Minibinder variants against a carboxymuconolactone decarboxylase-like protein

The target was a carboxymuconolactone decarboxylase-like domain-containing protein from Actinomycetota. Its site was mostly helical, with nonpolar patches bordered by charged residues and a loop.

Target sequence: MQSERYQAGAAKFEEVYPRKASEEPEEFERMAMENLFSDYWSREGLSTRDRRLLILGIVAAQGNDAILKLQFSAGIAKGDLNESDLTEIPIFVSQYAGFPLSVVANTAARKVRDGLSD

Starting 92-residue minibinder: GDPRARRLIEELLRAPRELLGALDDPEAFPAKAQATSDAFNEAANYLFDNYTVKELFSDDPDSEIGNYFDVVIVALEFMAGSRLEYLRRRLQ

Predicted structure:
């Protein structure tokens, strides 16, 4: 049986990602649910979409392919992103990230789009 | 099975445990955070290269690959949380 803080964090986690939180979490998993999700993701003022867009902008500027693919695919699966976002987000980010990083973002989005048809 | 995926996920479980142990250790934390990030990137990229989005996000609790991807997701969020917790401890 998990704490109330774990349960609240788990509920937010399941809103953000298409998975169930573990029923037998390791300590690092418990910390993510109890600290990050129950606090930071649960603050009022920004929607799940707002936070995902902020993450996508930051990560696109860092050029992290894996995180981009994960966030694009989770957003599609949870419905806070749509297929139009897979096109528009890389286009907009290119204005601020520059050409090499915009290629990374577009490639990640295309990988996710292609994976939806499988 | 996928023995490569299994090995990558086992490392991804190990790296966050070590990072958690370094939250009060400014000599160790940067290297452990980097090791966790490296393990995450390797596992995540392998899974995206070899499996479809449907397989990665399988809602079947017996899906080996879906369960592996769950570890990837939690590790990503733990990396963010560990940085915040590290900073919180140093400011106290």
């Amino acid at each position: 049986m998990q704490s109330e803080r774990y349960q609240a964090g788990a509920a937010k986690f399941e809103e953000v990602y298409p998975r169930k939180a573990s029923e037998e979490p390791e300590e690092f998993e418990r910390m993510a649910m109890e600290n990050l999700f129950s606090d930071y993701w649960s603050r009022e003022g920004l929607s799940t979409r707002d936070r995902r867009l902020l993450i996508l902008g930051i990560v696109a500027a860092q050029g992290n392919d894996a995180i981009l693919k994960l966030q694009f695919s989770a957003g599609i699966a949870k419905g806070d992103l749509n297929e139009s976002d897979l096109t528009e987000i890389p286009i907009f980010v290119s204005q601020y990230a520059g050409f090499p990083l915009s290629v990374v973002a577009n490639t990640a989005a295309r990988k996710v789009r292609d994976g939806l048809s499988d | 099975g996928d023995p490569r995926a299994r090995r990558l996920i086992e490392e991804l479980l190990r790296a966050p445990r070590e990072l958690l142990g370094a939250l009060d250790d400014p000599e160790a934390f940067p290297a452990k955070a980097q090791a966790t990030s490296d393990a995450f990137n390797e596992a995540a990229n392998y899974l995206f290269d070899n499996y479809t989005v449907k397989e990665l996000f399988s809602d079947d609790p017996d899906s080996e690959i879906g369960n592996y991807f769950d570890v990837v997701i939690v590790a990503l969020e733990f990396m963010a949380g560990s940085r915040l917790e590290y900073l919180r401890r140093r400011l106290q």

All structures and outcomes were computed, and no statement about binding was tested experimentally. Below, edited residues belong to the binder and their contact partners to the target.

Trial 1 made Leu13→His, Phe40→Arg and Val74→Tyr, and was predicted to bind much more weakly. His13 only grazed target Phe28, Arg40 lost Leu70, and Tyr74 traded Phe28 for Met33 and a hydrogen bond to the Ser22 backbone. Poorer cover of two nonpolar patches probably outweighed that bond.

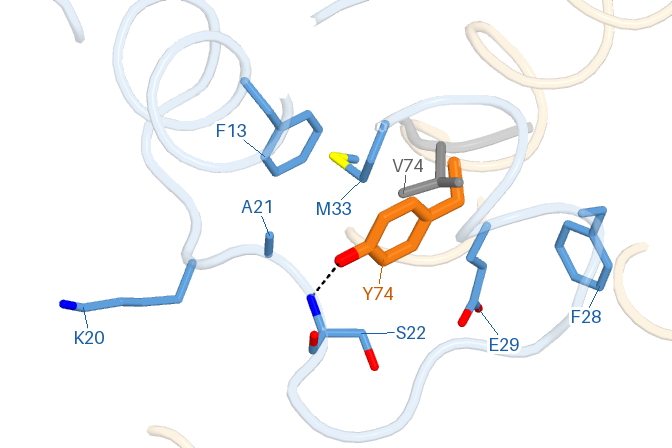
Val74→Tyr, old side chain gray and new orange, with target Phe13, Ser22, Phe28 and Met33 in blue. Only one of the repeated predictions is pictured each time, with dashes for its possible hydrogen bonds; the text counts only contacts that most of the models share.

Trial 2, Val53→Leu and Gly81→Ala, was predicted to bind much more tightly and became the current lead. Leu53 in helix 3 kept target Ser73 and reached Gly115, while Ala81 in helix 4 settled against Met31. Each added one carbon, plausibly filling a small gap.

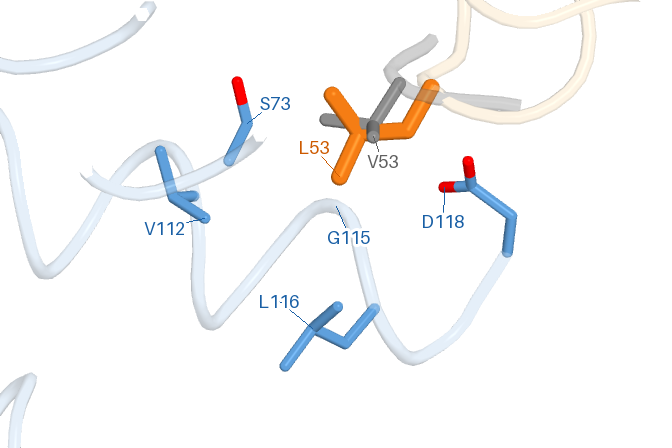
Val53→Leu beside target Ser73, Val112 and Gly115.

With Leu23→Ile, Phe48→Asp and Leu76→Met, trial 3 was predicted to bind far worse. Ile23 lost target Met31, and Met76 added Tyr17. Asp48 formed a salt bridge with Lys69 but left Leu70 and sat near Asp65, so lost aromatic packing and charge repulsion may both have hurt.

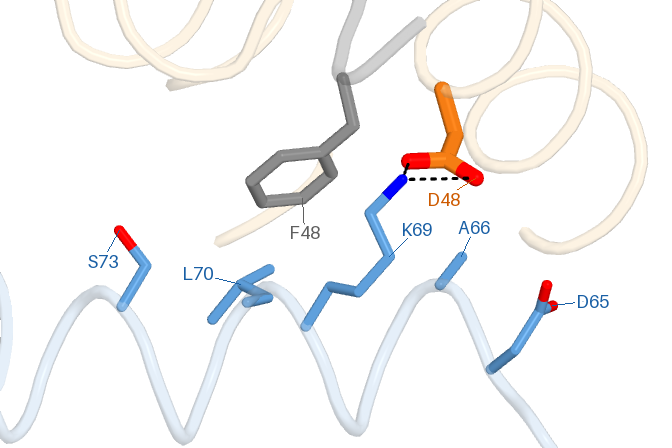
Phe48→Asp with target Asp65, Lys69 and Leu70.

Trial 4 paired Leu20→Gln with Leu84→Arg and was predicted to bind much more weakly. Polar Gln20 in helix 1 kept target Glu27 but lost Met31. Arg84 gained a salt bridge to Asp39 and a hydrogen bond to Tyr40, which apparently could not make up for removing two leucines.

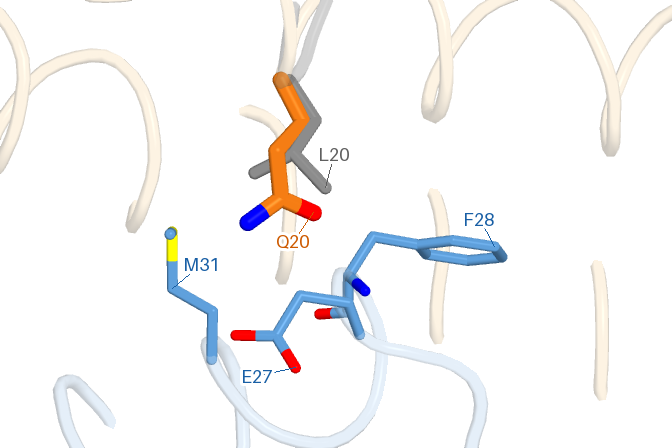
Leu20→Gln near target Glu27, Phe28 and Met31.

Ile73→Tyr and Glu77→Phe, in trial 5, gave a design predicted to bind far worse. In helix 4, Tyr73 exchanged target Phe13 for Pro18. Phe77 reached Phe13 but gave up Leu36 and the hydrogen bond to Tyr17, which a phenyl ring cannot replace.

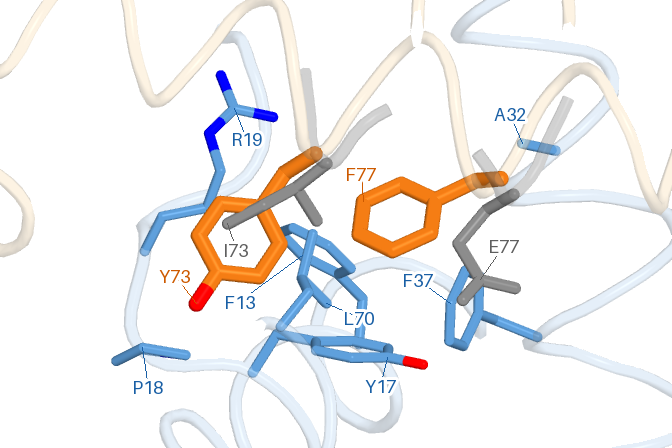
Glu77→Phe and Ile73→Tyr among target Phe13, Tyr17, Pro18 and Phe37.

Trial 6 combined Leu20→Pro, Phe40→Met and Leu53→Met, and was predicted to bind much more weakly. Pro20 lost target Glu27 and Met31 and, lacking a backbone NH, may have distorted helix 1. Met40 held Ile67 but dropped Ala66 and Leu70, while Met53 added Leu116.

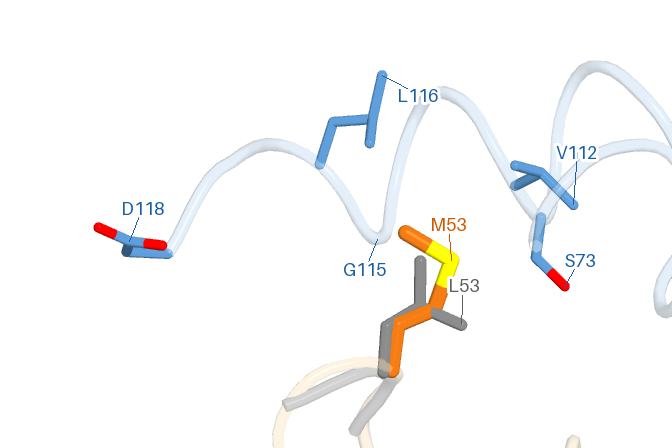
Leu53→Met beside target Ser73, Gly115 and Leu116.

Trial 7, Phe57→His, Ser82→Ala and Leu84→His, was predicted to bind better, and all three edits were carried forward. His57 retained target Pro18 and Ser73 but not Ala77, and Ala82 brushed Met31. His84 stayed against Tyr40 and added a hydrogen bond to it, a possible source of the gain.

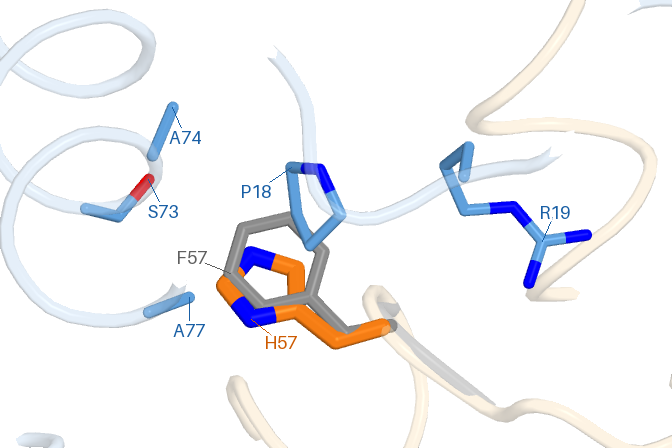
Phe57→His with target Pro18, Ser73 and Ala77.

After Leu23→Ile and Ala82→Glu, trial 8 was predicted to bind far worse. The loop residue Ile23 again lost target Met31, as did binder Ala81, and Glu82 only skimmed it. Isoleucine branches nearer the backbone than leucine and may fit this spot poorly.

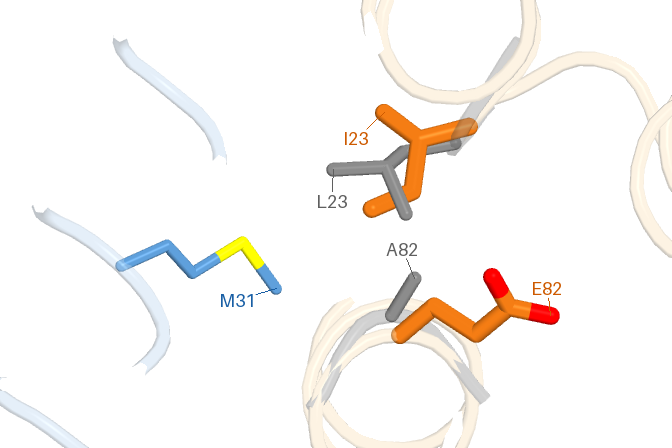
Leu23→Ile and Ala82→Glu around target Met31.

Trial 9 made Leu56→Gln and Ile73→Trp and was predicted to bind about equally well, so the current lead stayed. Gln56 hydrogen-bonded to target Ser73, and the larger Trp73 added Pro18 and Ala74. Binder Leu53 and His57 both came off target Ser73, perhaps cancelling those gains.

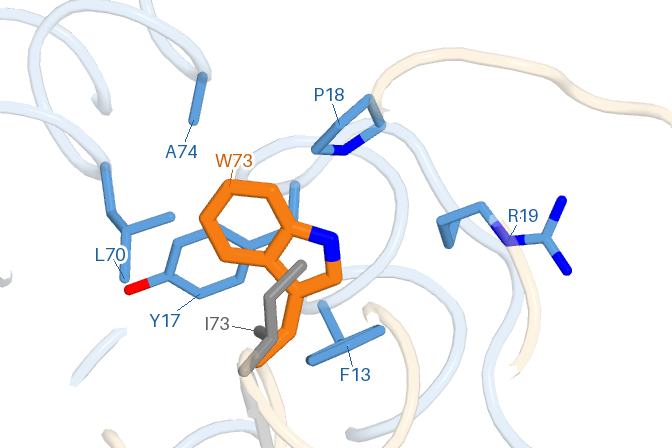
Ile73→Trp among target Phe13, Tyr17, Pro18 and Ala74.

With Ala33→Leu, Asp59→Gln and Asp70→Gly, trial 10 was predicted to bind more tightly and became the current lead. Leu33 lay off the interface. Gly70 gave up a salt bridge to target Arg19, but binder Asn67 now hydrogen-bonded to that arginine, and Gln59 to the Pro18 backbone. This arrangement may have suited the target loop better.

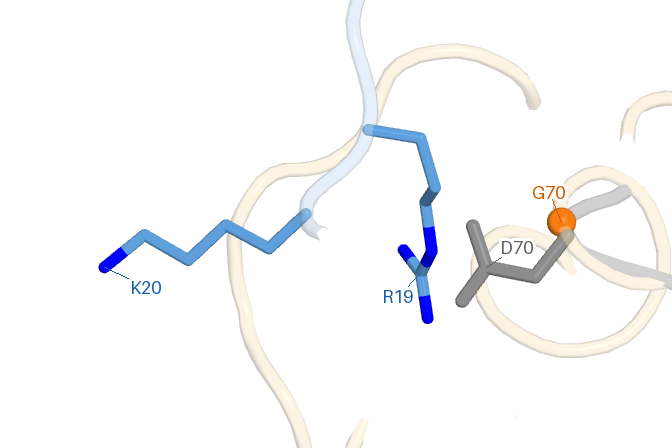
Asp70→Gly near target Arg19 and Lys20.

Trial 11, Gln59→Ile, Leu76→Glu and Ala81→Met, was predicted to bind much worse. Ile59 lost the bond to target Pro18. Glu76 put a charge against nonpolar Ile67 and Leu70, probably a costly burial. Met81 spread onto Ala32 and Leu36, while binder Leu23 lost Met31.

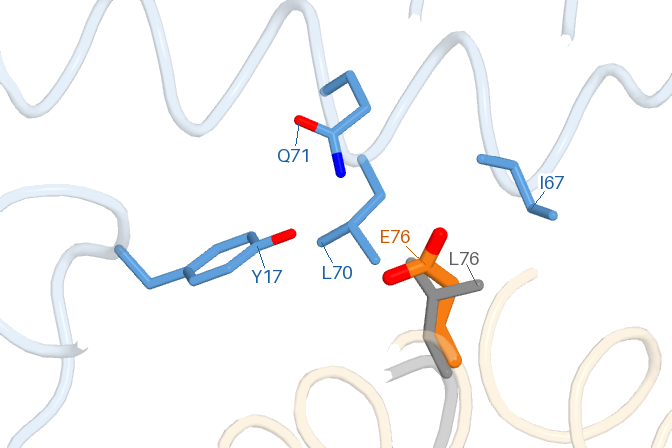
Leu76→Glu with target Tyr17, Ile67, Leu70 and Gln71.

Leu20→Tyr, His57→Tyr and Gly66→Ala left predicted binding about unchanged in trial 12 and were not kept. Tyr20 added target Met31, Tyr57 hydrogen-bonded to Ser73 and the Ala74 backbone, and Ala66 preserved a backbone bond to Arg19. Binder Ser58 lost its own bond to Arg19, possibly offsetting the additions.

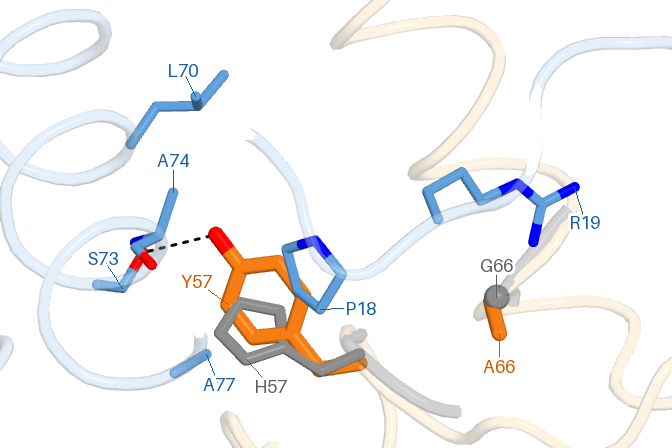
His57→Tyr and Gly66→Ala beside target Arg19, Ser73 and Ala74.

Trial 13 made Arg17→Asn, Gln59→Met and Phe78→Trp, and was predicted to bind more weakly. Asn17 lost both the salt bridge to target Glu26 and contact with Phe28, and Met59 lost the Pro18 bond. Trp78 hydrogen-bonded to Glu26 but left Met31, seemingly too little compensation.

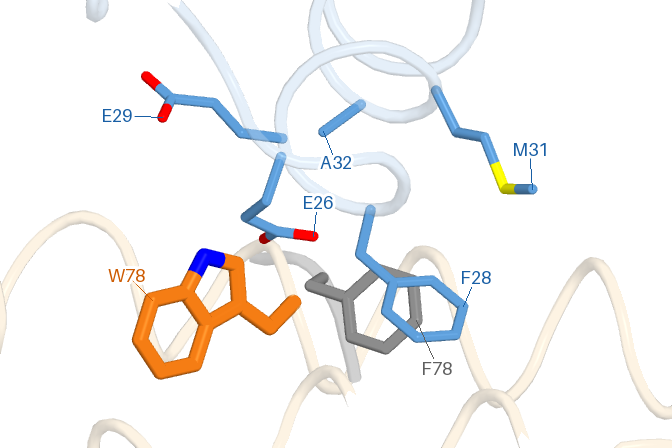
Phe78→Trp near target Glu26, Phe28 and Met31.

Trial 14, carrying Ala44→Val, Leu53→Lys and Ala80→Met, was predicted to bind far worse. Val44 met target Ala66, and Met80 hardly reached Leu36. Lys53 left Ser73 and Gly115 for Leu116, suggesting that a long, charged chain fitted poorly where leucine had sat.

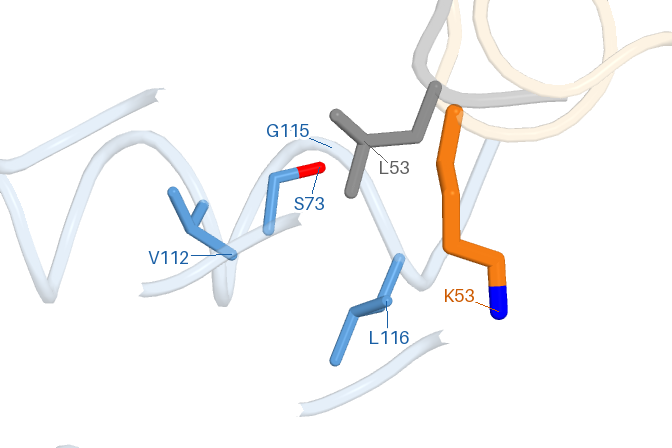
Leu53→Lys with target Ser73, Gly115 and Leu116.

In trial 15, Pro16→Leu, Leu20→Tyr and Gln59→Glu made little difference to predicted binding, and the current lead stood. Leu16 rested on target Phe28 as proline had, and Tyr20 again added Met31. Glu59 hydrogen-bonded to the backbone of Arg19 instead of Pro18, plausibly an even exchange.

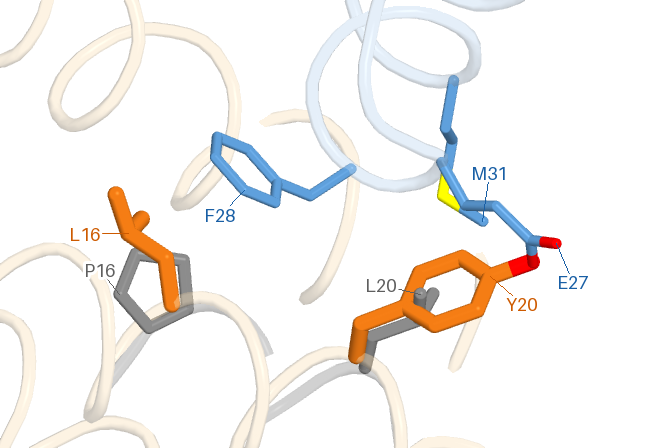
Leu20→Tyr and Pro16→Leu beside target Glu27, Phe28 and Met31.

Trial 16, Pro16→Ala, Asn67→Gln and Leu76→Gln, was predicted to bind about as well and was set aside. Ala16 kept target Phe28, while Gln67 lost the bond to Arg19. Gln76 stayed against Ile67 and Leu70 and hydrogen-bonded to Tyr17 and Gln71. Being neutral and having partners may have made it easier to bury than glutamate.

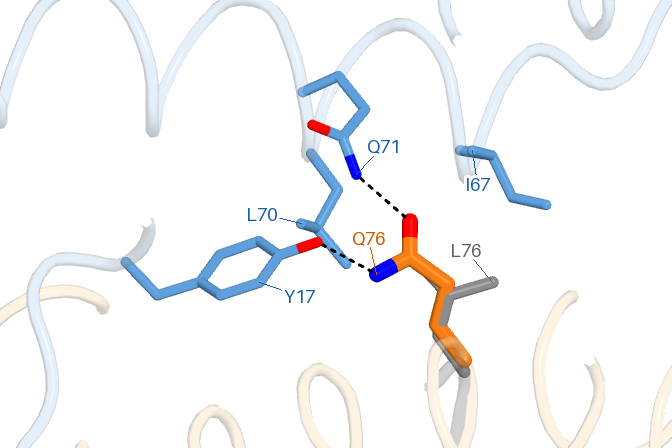
Leu76→Gln among target Tyr17, Ile67, Leu70 and Gln71.

With Asn67→Leu and Glu77→Leu, trial 17 was predicted to bind much more weakly. Leu67 lost the hydrogen bond to target Arg19. Leu77 kept its neighbours and added Phe13, but could not hydrogen-bond to Tyr17. Since trial 16 had tolerated losing the Arg19 bond, position 77 was the likelier cause.

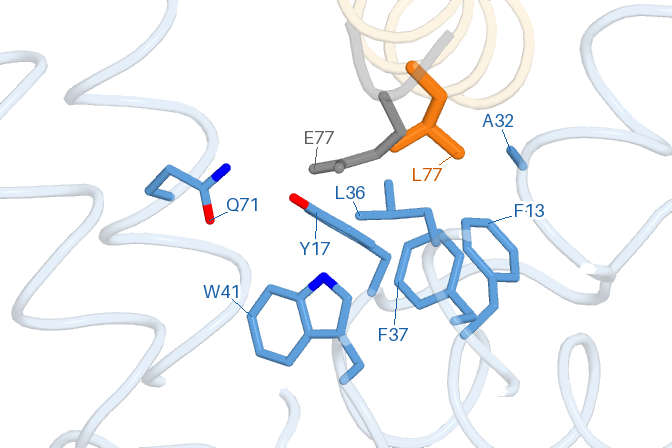
Glu77→Leu with target Phe13, Tyr17, Leu36 and Phe37.

Trial 18 combined Leu20→Tyr, Ala44→Thr and Leu76→Phe, and was predicted to bind much like the current lead, which was retained. Tyr20 added target Met31, Thr44 met Ala66, and Phe76 covered Ile67 and Leu70 as leucine had. Binder Phe78 lost Met31 and binder Leu53 lost Ser73, so packing seemed merely redistributed.

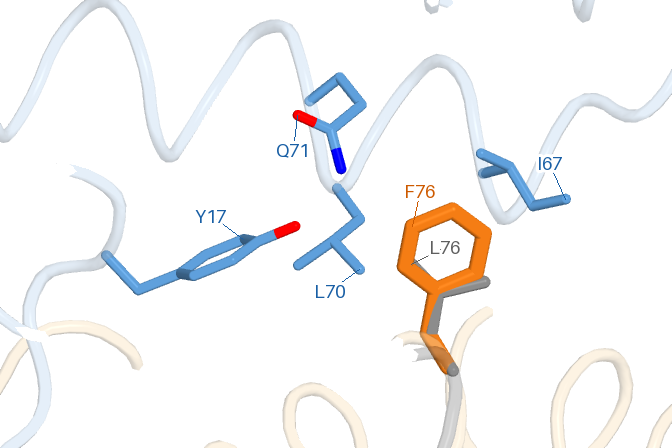
Leu76→Phe beside target Tyr17, Ile67 and Leu70.

The best design overall came from trial 10 and was predicted to bind far more tightly than the start, with a confidently modelled interface. It carried Ala33→Leu, Val53→Leu, Phe57→His, Asp59→Gln, Asp70→Gly, Gly81→Ala, Ser82→Ala and Leu84→His.

Final sequence: GDPRARRLIEELLRAPRELLGALDDPEAFPAKLQATSDAFNEAANYLFDNYTLKELHSQDPDSEIGNYFGVVIVALEFMAAARHEYLRRRLQ

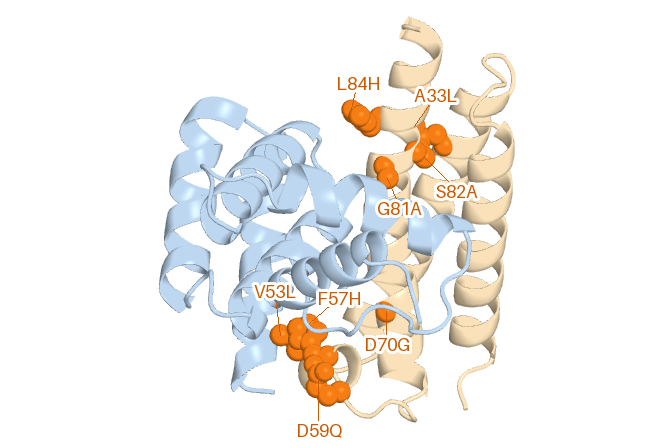
The final complex, target pale blue and binder pale orange, with side chains that differ from the start as orange spheres.

Because edits always came in groups, preferences at single positions remained inferences. The predictions favored nonpolar cover of two target patches: Phe28 and Met31 by binder Leu20, Leu23, Phe78 and a small Ala81, and Ile67 and Leu70 by binder Phe40, Phe48 and Leu76. They also favored leucine at binder position 53, against target Ser73 and Gly115.

Among polar contacts, the predictions most clearly favored binder Glu77 bonded to target Tyr17, with more tentative support for binder Arg17, Gln59 and His84 meeting target Glu26, the Pro18 backbone and Tyr40, respectively. Tyrosine at binder position 20, tryptophan at 73, and glutamine or phenylalanine at 76 were tolerated without gain. The predictions disfavored designs with a charge at 40, 48, 53 or 76, proline or glutamine at 20, isoleucine at 23, or a nonpolar replacement for Glu77.